# Substitutions in a nanobody designed against NapD

The target was the chaperone NapD from Gammaproteobacteria, possibly a single domain of it.

Target sequence: MSEELHIASMILHVLPAHLPNLTAWAEGQSDLEIRASSPEGKVVVVIEKPHQQDILSVIDDAEQQPGVLSCTLVYHEVMSPAEGDQELLHLAPGA

Starting nanobody (VHH), numbered sequentially along the chain: QVQLVETGGGLVQAGGSLRLSCVASGGTSSILVVGWFRQAPGKERDFVAGISRRTGRTYYQDSVKGRFTISRDNAKNTVYLQMNSLKPEDTAVYYCKAIVLDLERGAGLEPVWGRGTLVTVSS

Co-folded model of the target and the binder:
């Protein structure tokens, strides 16, 4: 079975007092990386997952973390070993 | 801006080997994933292999698994594709692709393509 590679970037807005808890949660996720954060609570996360459902699950989990006000998927790319450019073109960014 | 250059293509006999290189320049710390794609004449561009820059996890199309190996040297900003046991069906232009994070433009992801390198496998 061929694996897919889904790459996504997301922006979280979190209450500043909860930034340490969010950071610890993100660092406990081996396929997530915080790429930027601000003291006002804007956090950029990139993720790599084998399936699209995994991206959606990360959004749900992030939104349930204490102090998280929102988790917005910014961009999503897919590299599909079996479906090639067709899958990638279908999922190319809309804006 | 990230730029990719492929090298290592050429003519090889069936059963032979080639190693392709994809050298990245310009803002390379923003690269998340690098992949190889190929396009035979008259066909769509197909995924071949990919590698995460951070984790080193690799991904392969089924038809190349066991014959091709993708690897990276982050210090040289280079991703390699070692192609063994080549078949005439592997004949194609091979393209390197990177997914790049743009923090200055709202954390968007930008695909960047190289110009390609031709691999011809003769019977």
């Amino acid at each position: 079975m061929s694996e897919e590679l889904h790459i996504a970037s997301m922006i979280l807005h979190v209450l500043p007092a909860h930034l340490p808890n969010l950071t610890a949660w993100a660092e406990g996720q081996s396929d997530l990386e915080i790429r930027a954060s601000s003291p006002e609570g804007k956090v950029v996360v990139v993720i790599e997952k084998p399936h699209q459902q995994d991206i959606l699950s990360v959004i749900d989990d992030a939104e349930q973390q204490p102090g998280v006000l929102s988790c917005t998927l910014v961009y999503h790319e897919v590299m599909s070993p079996a479906e090639g450019d067709q899958e990638l073109l279908h999922l190319a960014p809309g804006a | 801006q990230v730029q990719l250059v492929e090298t290592g293509g050429g003519l090889v006999q069936a059963g032979g080997s080639l190693r392709l290189s994809c050298v990245a320049s310009g803002g390379t710390s923003s690269i998340l994933v690098v992949g190889w794609f190929r396009q035979a004449p008259g066909k769509e561009r197909d995924f071949v292999a990919g590698i995460s820059r951070r984790t080193g996890r690799t991904y392969y199309q089924d038809s190349v698994k066991g014959r091709f190996t993708i690897s990276r040297d982050n210090a040289k900003n280079t991703v390699y594709l070692q192609m063994n046991s080549l078949k005439p069906e592997d004949t194609a232009v091979y393209y390197c692709k990177a997914i790049v994070l743009d923090l200055e433009r709202g954390a968007g992801l930008e695909p960047v393509w190289g110009r390609g390198t031709l691999v011809t496998v003769s019977s």

Every structure and binding effect below is a computational prediction, and none was measured.

## 1. Ser29→Phe + Thr55→Val

In the starting binder, CDR1 Ser29 made a backbone hydrogen bond to target Arg35, and CDR2 Thr55 grazed target Glu48. Against this first baseline, predicted binding went to the baseline's advantage. The variant had no reliable pose. Both substitutions traded a hydroxyl for a nonpolar group near charged target residues, but their effects could not be separated.

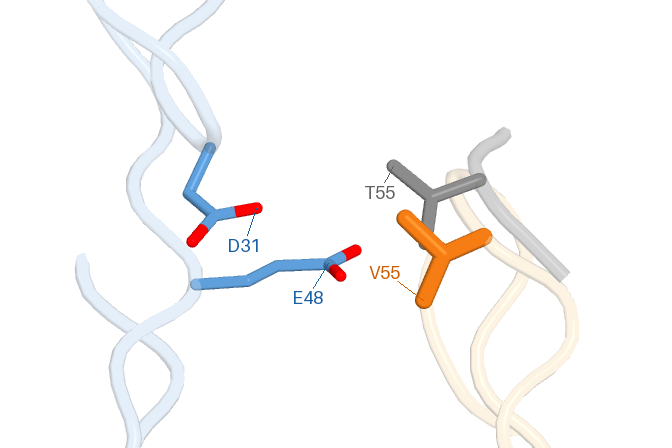
Thr55→Val near target Asp31 and Glu48, with the old side chain in gray, the new one in orange and target residues in blue. Here and below, any dashes link polar atoms that lie close in one sampled model; the text goes by what most predictions agree on, which may be fewer bonds.

## 2. Tyr59→Ser + Leu109→Arg

Binder Tyr59 in CDR2 rested on target Leu5, while Leu109 in CDR3 lay against target Ile7, Ala8, Ser9 and Tyr75. The pair was predicted to disfavor binding. The model could not place the variant with confidence. Serine removed most of a packing side chain and arginine brought charge to a largely nonpolar patch, so either could have been responsible.

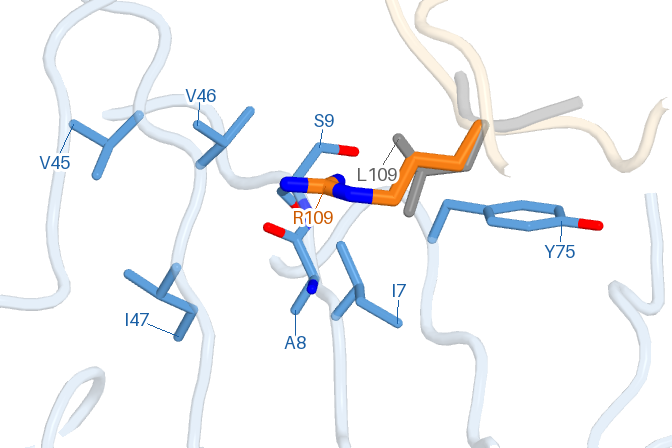
Leu109→Arg, laid onto the baseline's pose, with target Ile7, Ala8, Ser9 and Tyr75.

## 3. Ser52→Pro

Ser52 in the binder's CDR2 was hydrogen-bonded to target Glu48. With proline there, predicted affinity stayed about where it was, and the baseline was kept.

Pro52 packed against target Leu5 and Glu48, and binder Thr55 took over hydrogen bonding to Glu48. Binder Arg54 gained contact with target Ser30, while binder Ile99 lost target Ile7. A compact residue could apparently replace the serine when a neighbor supplied the polar partner.

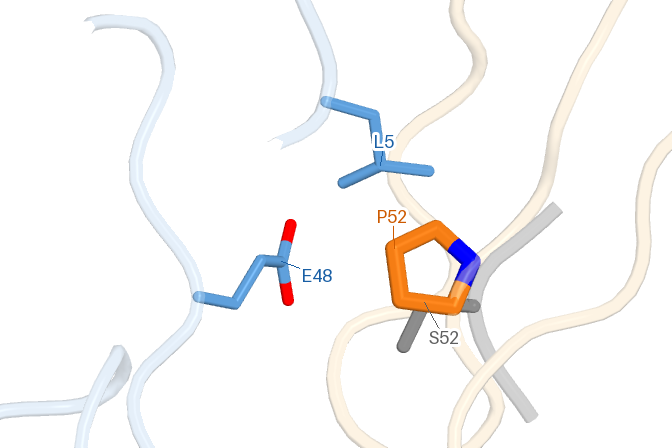
Ser52→Pro with target Leu5 and Glu48.

## 4. Thr55→His + Leu101→Trp

Binder Thr55 lay at the edge of target Glu48, and CDR3 Leu101 packed against target Arg35 and Val46. The computed verdict was reduced binding. No dependable pose emerged. Both new side chains were larger, and tryptophan may have crowded the target's strands, although neither substitution was tested alone.

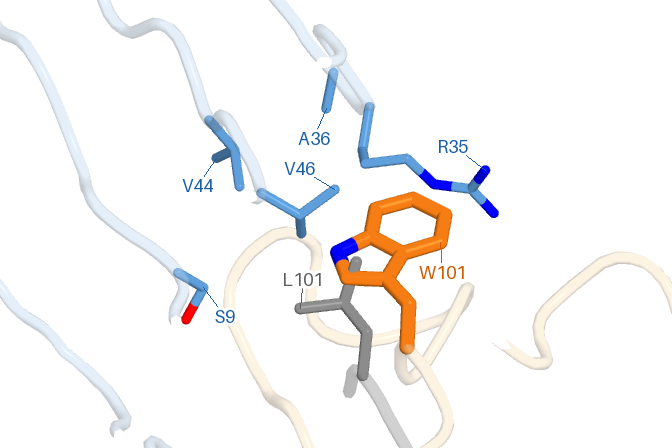
Leu101→Trp with target Ser9, Arg35, Ala36, Val44 and Val46.

## 5. Ser52→Arg

This substitution replaced the binder serine that bonded to target Glu48. In predicted binding, the baseline had the advantage, and the variant's placement was uncertain. Arginine can pair with glutamate, but it needs room to do so. Since proline had been tolerated, length or charge seemed a likelier problem than the missing hydroxyl.

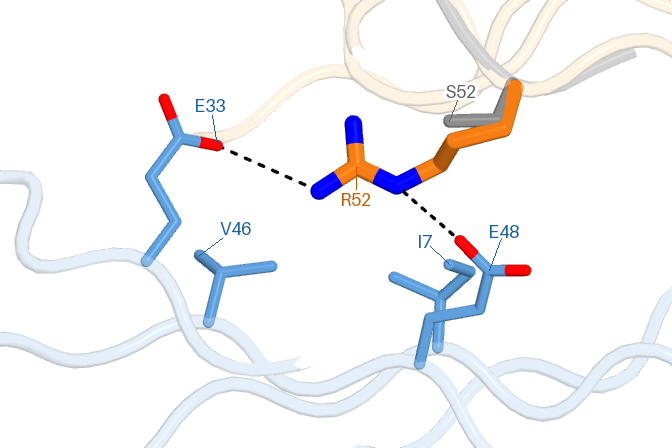
Ser52→Arg with target Ile7, Glu33, Val46 and Glu48.

## 6. Arg54→Ile

Arg54 in the binder's CDR2 packed against target Glu33, formed a salt bridge with it and hydrogen-bonded to the backbone of target Ser30. Isoleucine here was predicted to favor binding, and the variant became the baseline.

Ile54 lay against target Asp31, Glu33 and Val46. Binder Thr55 now packed on target Asp31 and Glu48 and hydrogen-bonded to the latter, though binder Ile99 lost target Ile7. Exposed salt bridges often contribute little because water competes for both charges. A branched hydrophobic residue reaching Val46, together with a better-seated Thr55, probably outweighed the lost polar bonds.

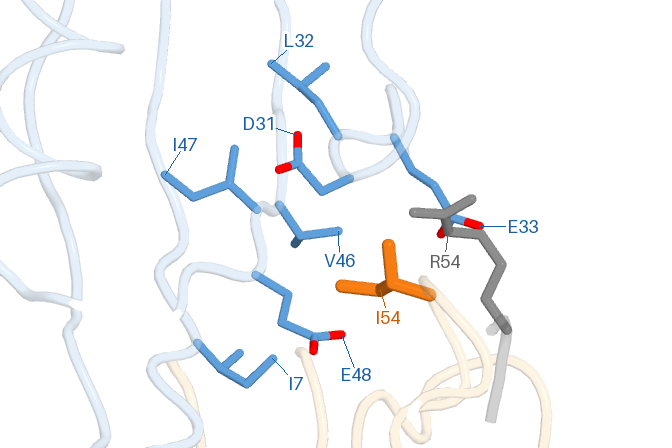
Arg54→Ile with target Asp31, Glu33, Val46 and Glu48.

## 7. Thr55→Asp + Thr58→Ile

In CDR2, binder Thr55 touched target Asp31 and bonded to Glu48, while binder Thr58 only brushed target Glu3. With both substitutions, predicted affinity fell.

Asp55 put a negative charge close to Glu48, and Ile58 made no consistent contact with the target. Binder Tyr59 also lost a hydrogen bond that it made to Glu48 in the baseline. Charge repulsion was a plausible cause, but was not isolated.

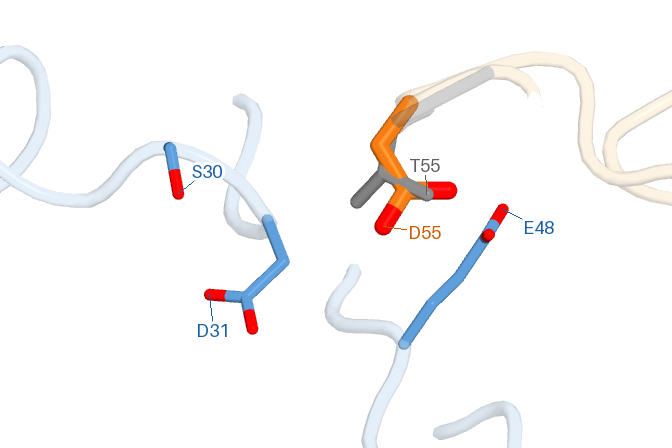
Thr55→Asp with target Ser30, Asp31 and Glu48.

## 8. Leu109→Trp

Binder Leu109 covered target Ile7, Ala8, Ser9 and Tyr75. The predicted verdict on tryptophan was greatly reduced binding. The model found no convincing arrangement for the complex. Because the side chain remained hydrophobic, the result suggested that shape mattered here, with a rigid double ring fitting poorly where leucine had sat.

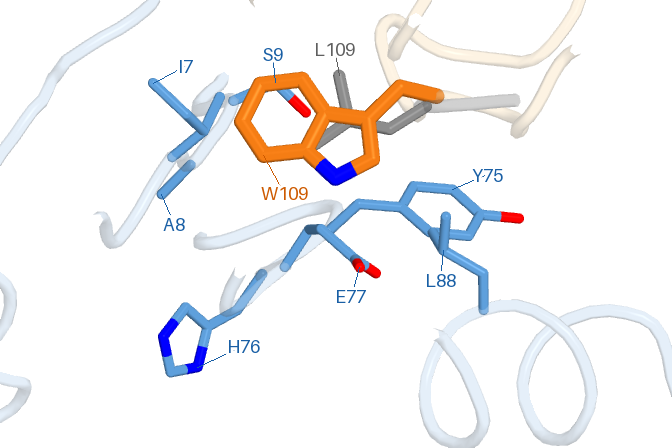
Leu109→Trp, laid onto the baseline's pose, with target Ile7, Ala8, Ser9 and Tyr75.

## 9. Gly106→Leu

Gly106 in the binder's CDR3 made only glancing contact with target Ile11 and Val74. The predicted comparison with leucine favored the baseline.

Leu106 engaged those residues no more closely. Binder Ala107 lost its packing on Ile11, while framework Phe37 picked up target Gly84. The added side chain may have disturbed a loop shape that depended on glycine's flexibility.

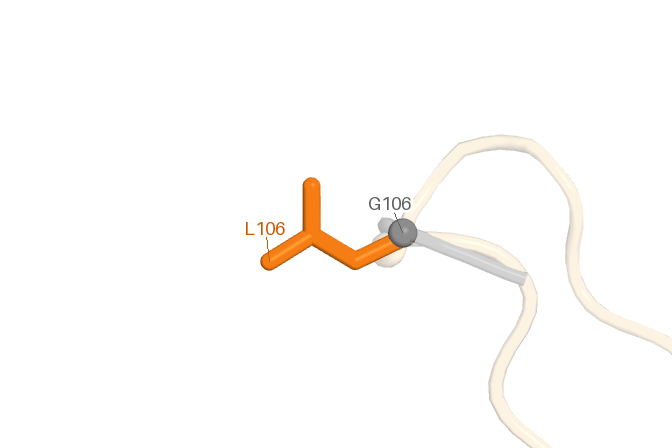
Gly106→Leu, with no target residue close enough to be drawn.

## 10. Ser29→Asn + Leu103→Tyr

Binder Ser29 bonded through the backbone to target Arg35, and CDR3 Leu103 sat on target Ala36 and Val44. Together, the substitutions were predicted to disfavor binding.

Asn29 kept the backbone bond. Tyr103 packed against Arg35 and Ala36 and hydrogen-bonded to the Arg35 backbone, but left Val44, which binder Leu101 now touched. Binder Leu32 lost a baseline contact with target Ile7. The new bond may not have repaid the altered packing, though this pair alone could not show which substitution mattered.

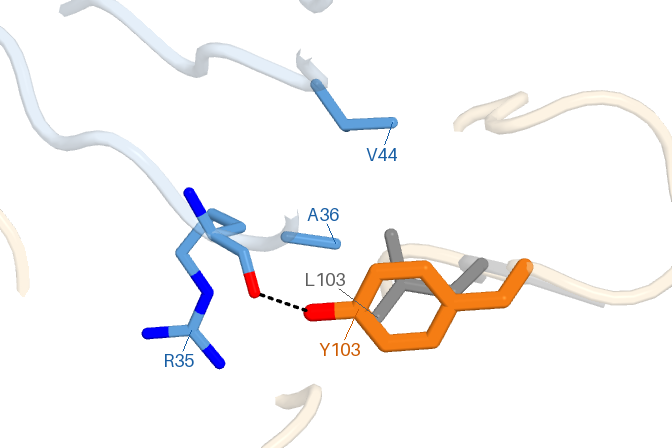
Leu103→Tyr with target Arg35, Ala36 and Val44.

## 11. Leu103→Phe + Leu109→Tyr

These binder leucines held separate target patches, Leu103 at Ala36 and Val44, and Leu109 at Ile7, Ala8, Ser9 and Tyr75. With both made aromatic, predicted affinity fell sharply. No trustworthy pose remained. The result echoed tryptophan at position 109, but the phenylalanine could also have contributed.

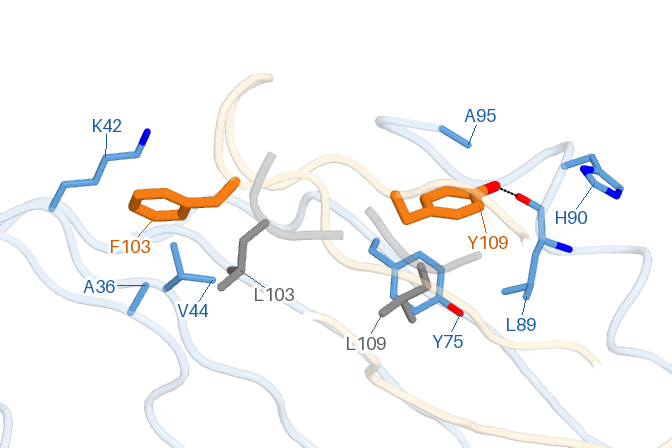
Leu103→Phe + Leu109→Tyr with target residues including Ala36, Val44 and Tyr75.

## 12. Gly106→Val

Valine replaced the binder glycine that skimmed target Ile11 and Val74. The modelled verdict was reduced binding. Like leucine, valine added no real packing, and binder Ala107 again lost Ile11. The same result with a smaller side chain pointed toward backbone geometry more than bulk.

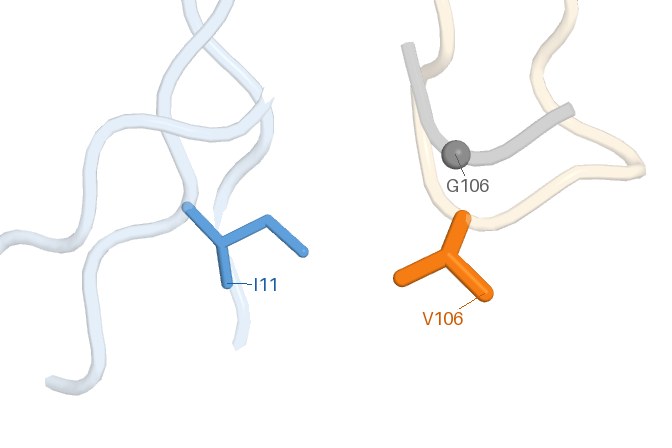
Gly106→Val with target Ile11.

## 13. Ser29→Leu + Thr55→Tyr

Binder Ser29 supplied the backbone bond to target Arg35, while Thr55 packed on target Asp31 and Glu48 and bonded to Glu48. In predicted binding, the baseline held a large advantage.

Leu29 preserved the backbone bond, whereas Tyr55 retained only Asp31. New salt bridges joined binder Arg57 to target Asp31 and binder Lys65 to target Glu3. These apparently could not compensate for losing Glu48, although a cost from Leu29 could not be excluded.

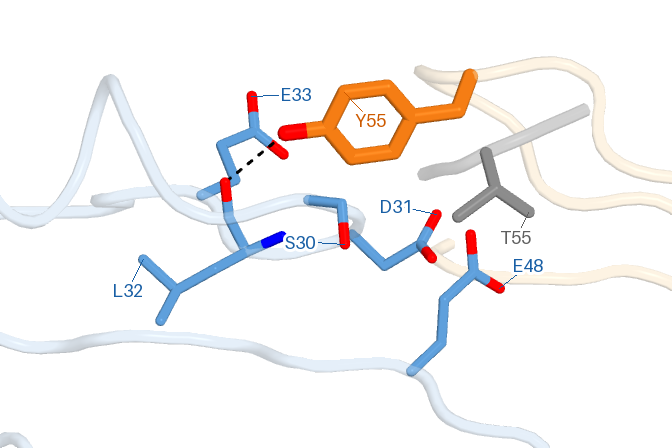
Thr55→Tyr with target Ser30, Asp31, Glu33 and Glu48.

## 14. Gly106→Pro

Proline took the place of binder Gly106, at the fringe of target Ile11 and Val74. It was predicted to strongly disfavor binding, and the pose became unreliable. Proline restricts the backbone far more than leucine or valine does, so the larger penalty fitted the idea that this loop needed glycine's freedom.

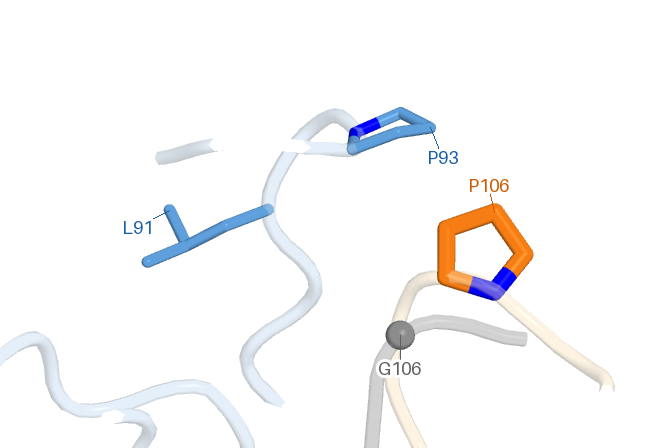
Gly106→Pro with target Leu91 and Pro93.

## 15. Leu103→Tyr

This substitution, now made alone, replaced the binder leucine on target Ala36 and Val44. With tyrosine, computed affinity fell.

Tyr103 hydrogen-bonded to target Arg35 and packed against Arg35 and Ala36, again leaving Val44 to binder Leu101. The tyrosine was therefore enough to produce a predicted loss without the Asn29 of variant 10. Leucine probably fitted this small hydrophobic patch better than a flat ring did.

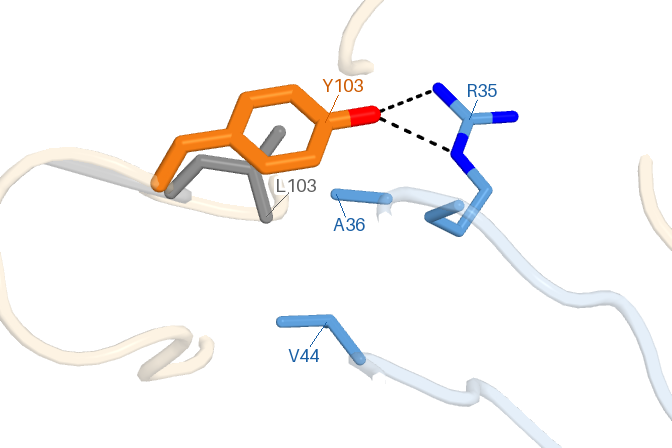
Leu103→Tyr with target Arg35, Ala36 and Val44.

## 16. Val33→Ile + Pro111→His

Val33 in the binder's CDR1 touched target Leu5, Ile7 and Met79, while CDR3 Pro111 had no persistent target contact. The predicted verdict was reduced binding.

Ile33 kept the same partners, and His111 added a hydrogen bond to target Glu77. The contacts did not explain the decline, and neither substitution was isolated.

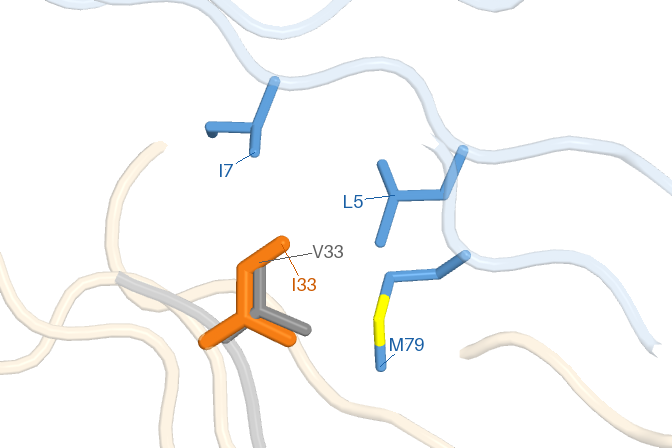
Val33→Ile with target Leu5, Ile7 and Met79.

## 17. Gly108→Arg

Gly108 in the binder's CDR3 lay just within reach of target Val74 and Tyr75. In predicted binding, the advantage went to the variant, which became the baseline.

Arg108 packed against Tyr75. Binder Leu109 extended its contacts to target Glu77, and binder Arg57 formed a salt bridge with target Glu48. Binder Lys97 lost its salt bridge to Glu77, and Ala107 lost target Ile11. Arginine's long chain and flat charged tip suit an aromatic neighbor, which probably helped. The lost Ile11 contact also suggested that this loss alone had not explained the results at position 106.

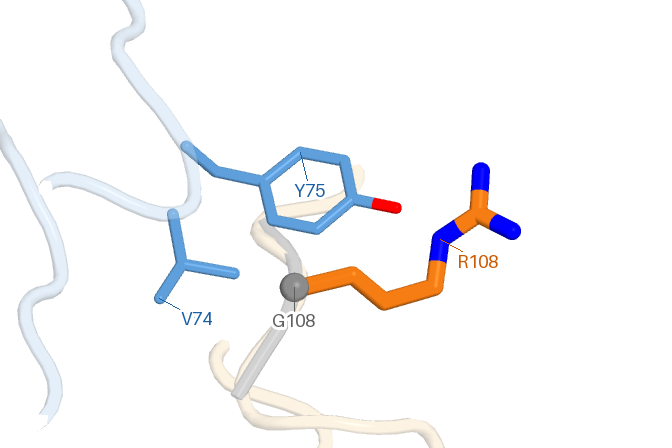
Gly108→Arg with target Val74 and Tyr75.

## 18. Leu109→Tyr

Binder Leu109 now spanned target Ile7, Ala8, Ser9, Tyr75 and Glu77. Tyrosine here was predicted to strongly disfavor binding, and the model could not settle on a pose. Both tyrosine and tryptophan had now caused large predicted losses on their own, suggesting a site closely fitted to leucine.

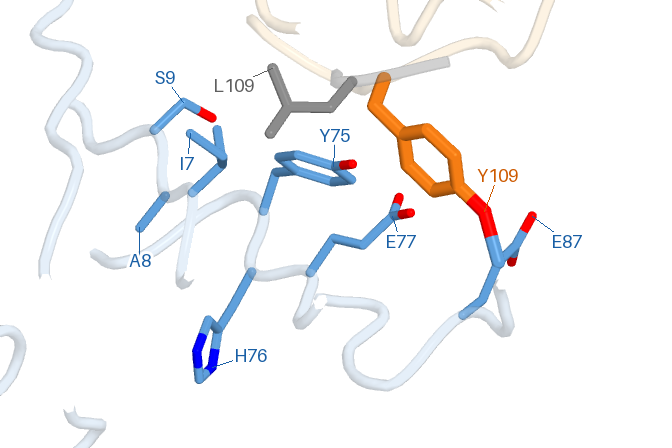
Leu109→Tyr with target Ile7, Ala8, Ser9, Tyr75 and Glu77.

## 19. Ser29→Asp + Tyr59→Leu

Binder Ser29 made its backbone bond to target Arg35, while Tyr59 rested on target Leu5 and hydrogen-bonded to Glu48. With this pair, predicted affinity rose sharply, and the variant became the baseline.

Asp29 kept the backbone bond, and Leu59 packed against target Glu3, Glu4, Leu5 and Pro81. Binder Ser52 gained packing on target Glu48, Ile54 reached target Ile47, and Arg57 formed a salt bridge with Glu3, while binder Val33 lost Leu5. Leucine may have let CDR2 settle closer, and aspartate may have complemented Arg35's charge, although no salt bridge appeared there. The gain could not be assigned to either substitution alone.

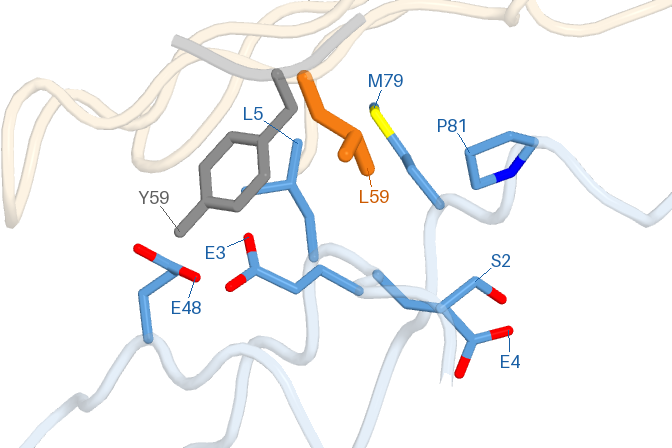
Tyr59→Leu with target Glu3, Glu4, Leu5, Glu48 and Pro81.

## The best design

The best design carried Ser29→Asp + Arg54→Ile + Tyr59→Leu + Gly108→Arg. It was predicted to bind far better than the starting nanobody, and its interface was modelled with confidence.

Final sequence: QVQLVETGGGLVQAGGSLRLSCVASGGTDSILVVGWFRQAPGKERDFVAGISRITGRTLYQDSVKGRFTISRDNAKNTVYLQMNSLKPEDTAVYYCKAIVLDLERGARLEPVWGRGTLVTVSS

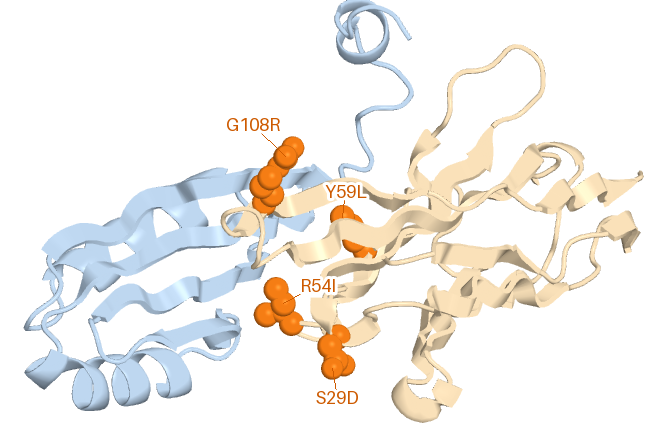
The final complex, with the target in pale blue, the binder in pale orange and side chains that differ from the start as orange spheres.

## What the predictions favor on NapD

The predictions favored aliphatic side chains against the target's strands. Binder Leu109 covered Ile7, Ala8, Ser9, Tyr75 and Glu77, while binder Leu101 and Leu103 covered Arg35, Ala36, Val44 and Val46 between them. Target Met79 was enclosed by binder Val33, Phe37, Phe47, Lys97 and Ile99. In CDR3, arginine suited position 108 beside target Tyr75, and glycine remained the preferred residue at 106.

In CDR2, the favored arrangement combined hydrophobic packing by Ile54 and Leu59 with polar partners for the target's acidic residues. Binder Ser52 and Thr55 bonded to Glu48, and Arg57 paired with Glu3 and Glu48. In CDR1, position 29 kept its backbone bond to target Arg35 with several different side chains.

The clearest choices to avoid were aromatic rings at binder position 109, tyrosine at 103, arginine at 52, and leucine, valine or especially proline at 106. Every variant that replaced Thr55, including the one placing aspartate beside target Glu48, was also predicted to bind worse, though each carried a second substitution. Added hydrogen bonds and salt bridges did not by themselves signal a better design, and a close fit generally appeared to matter more.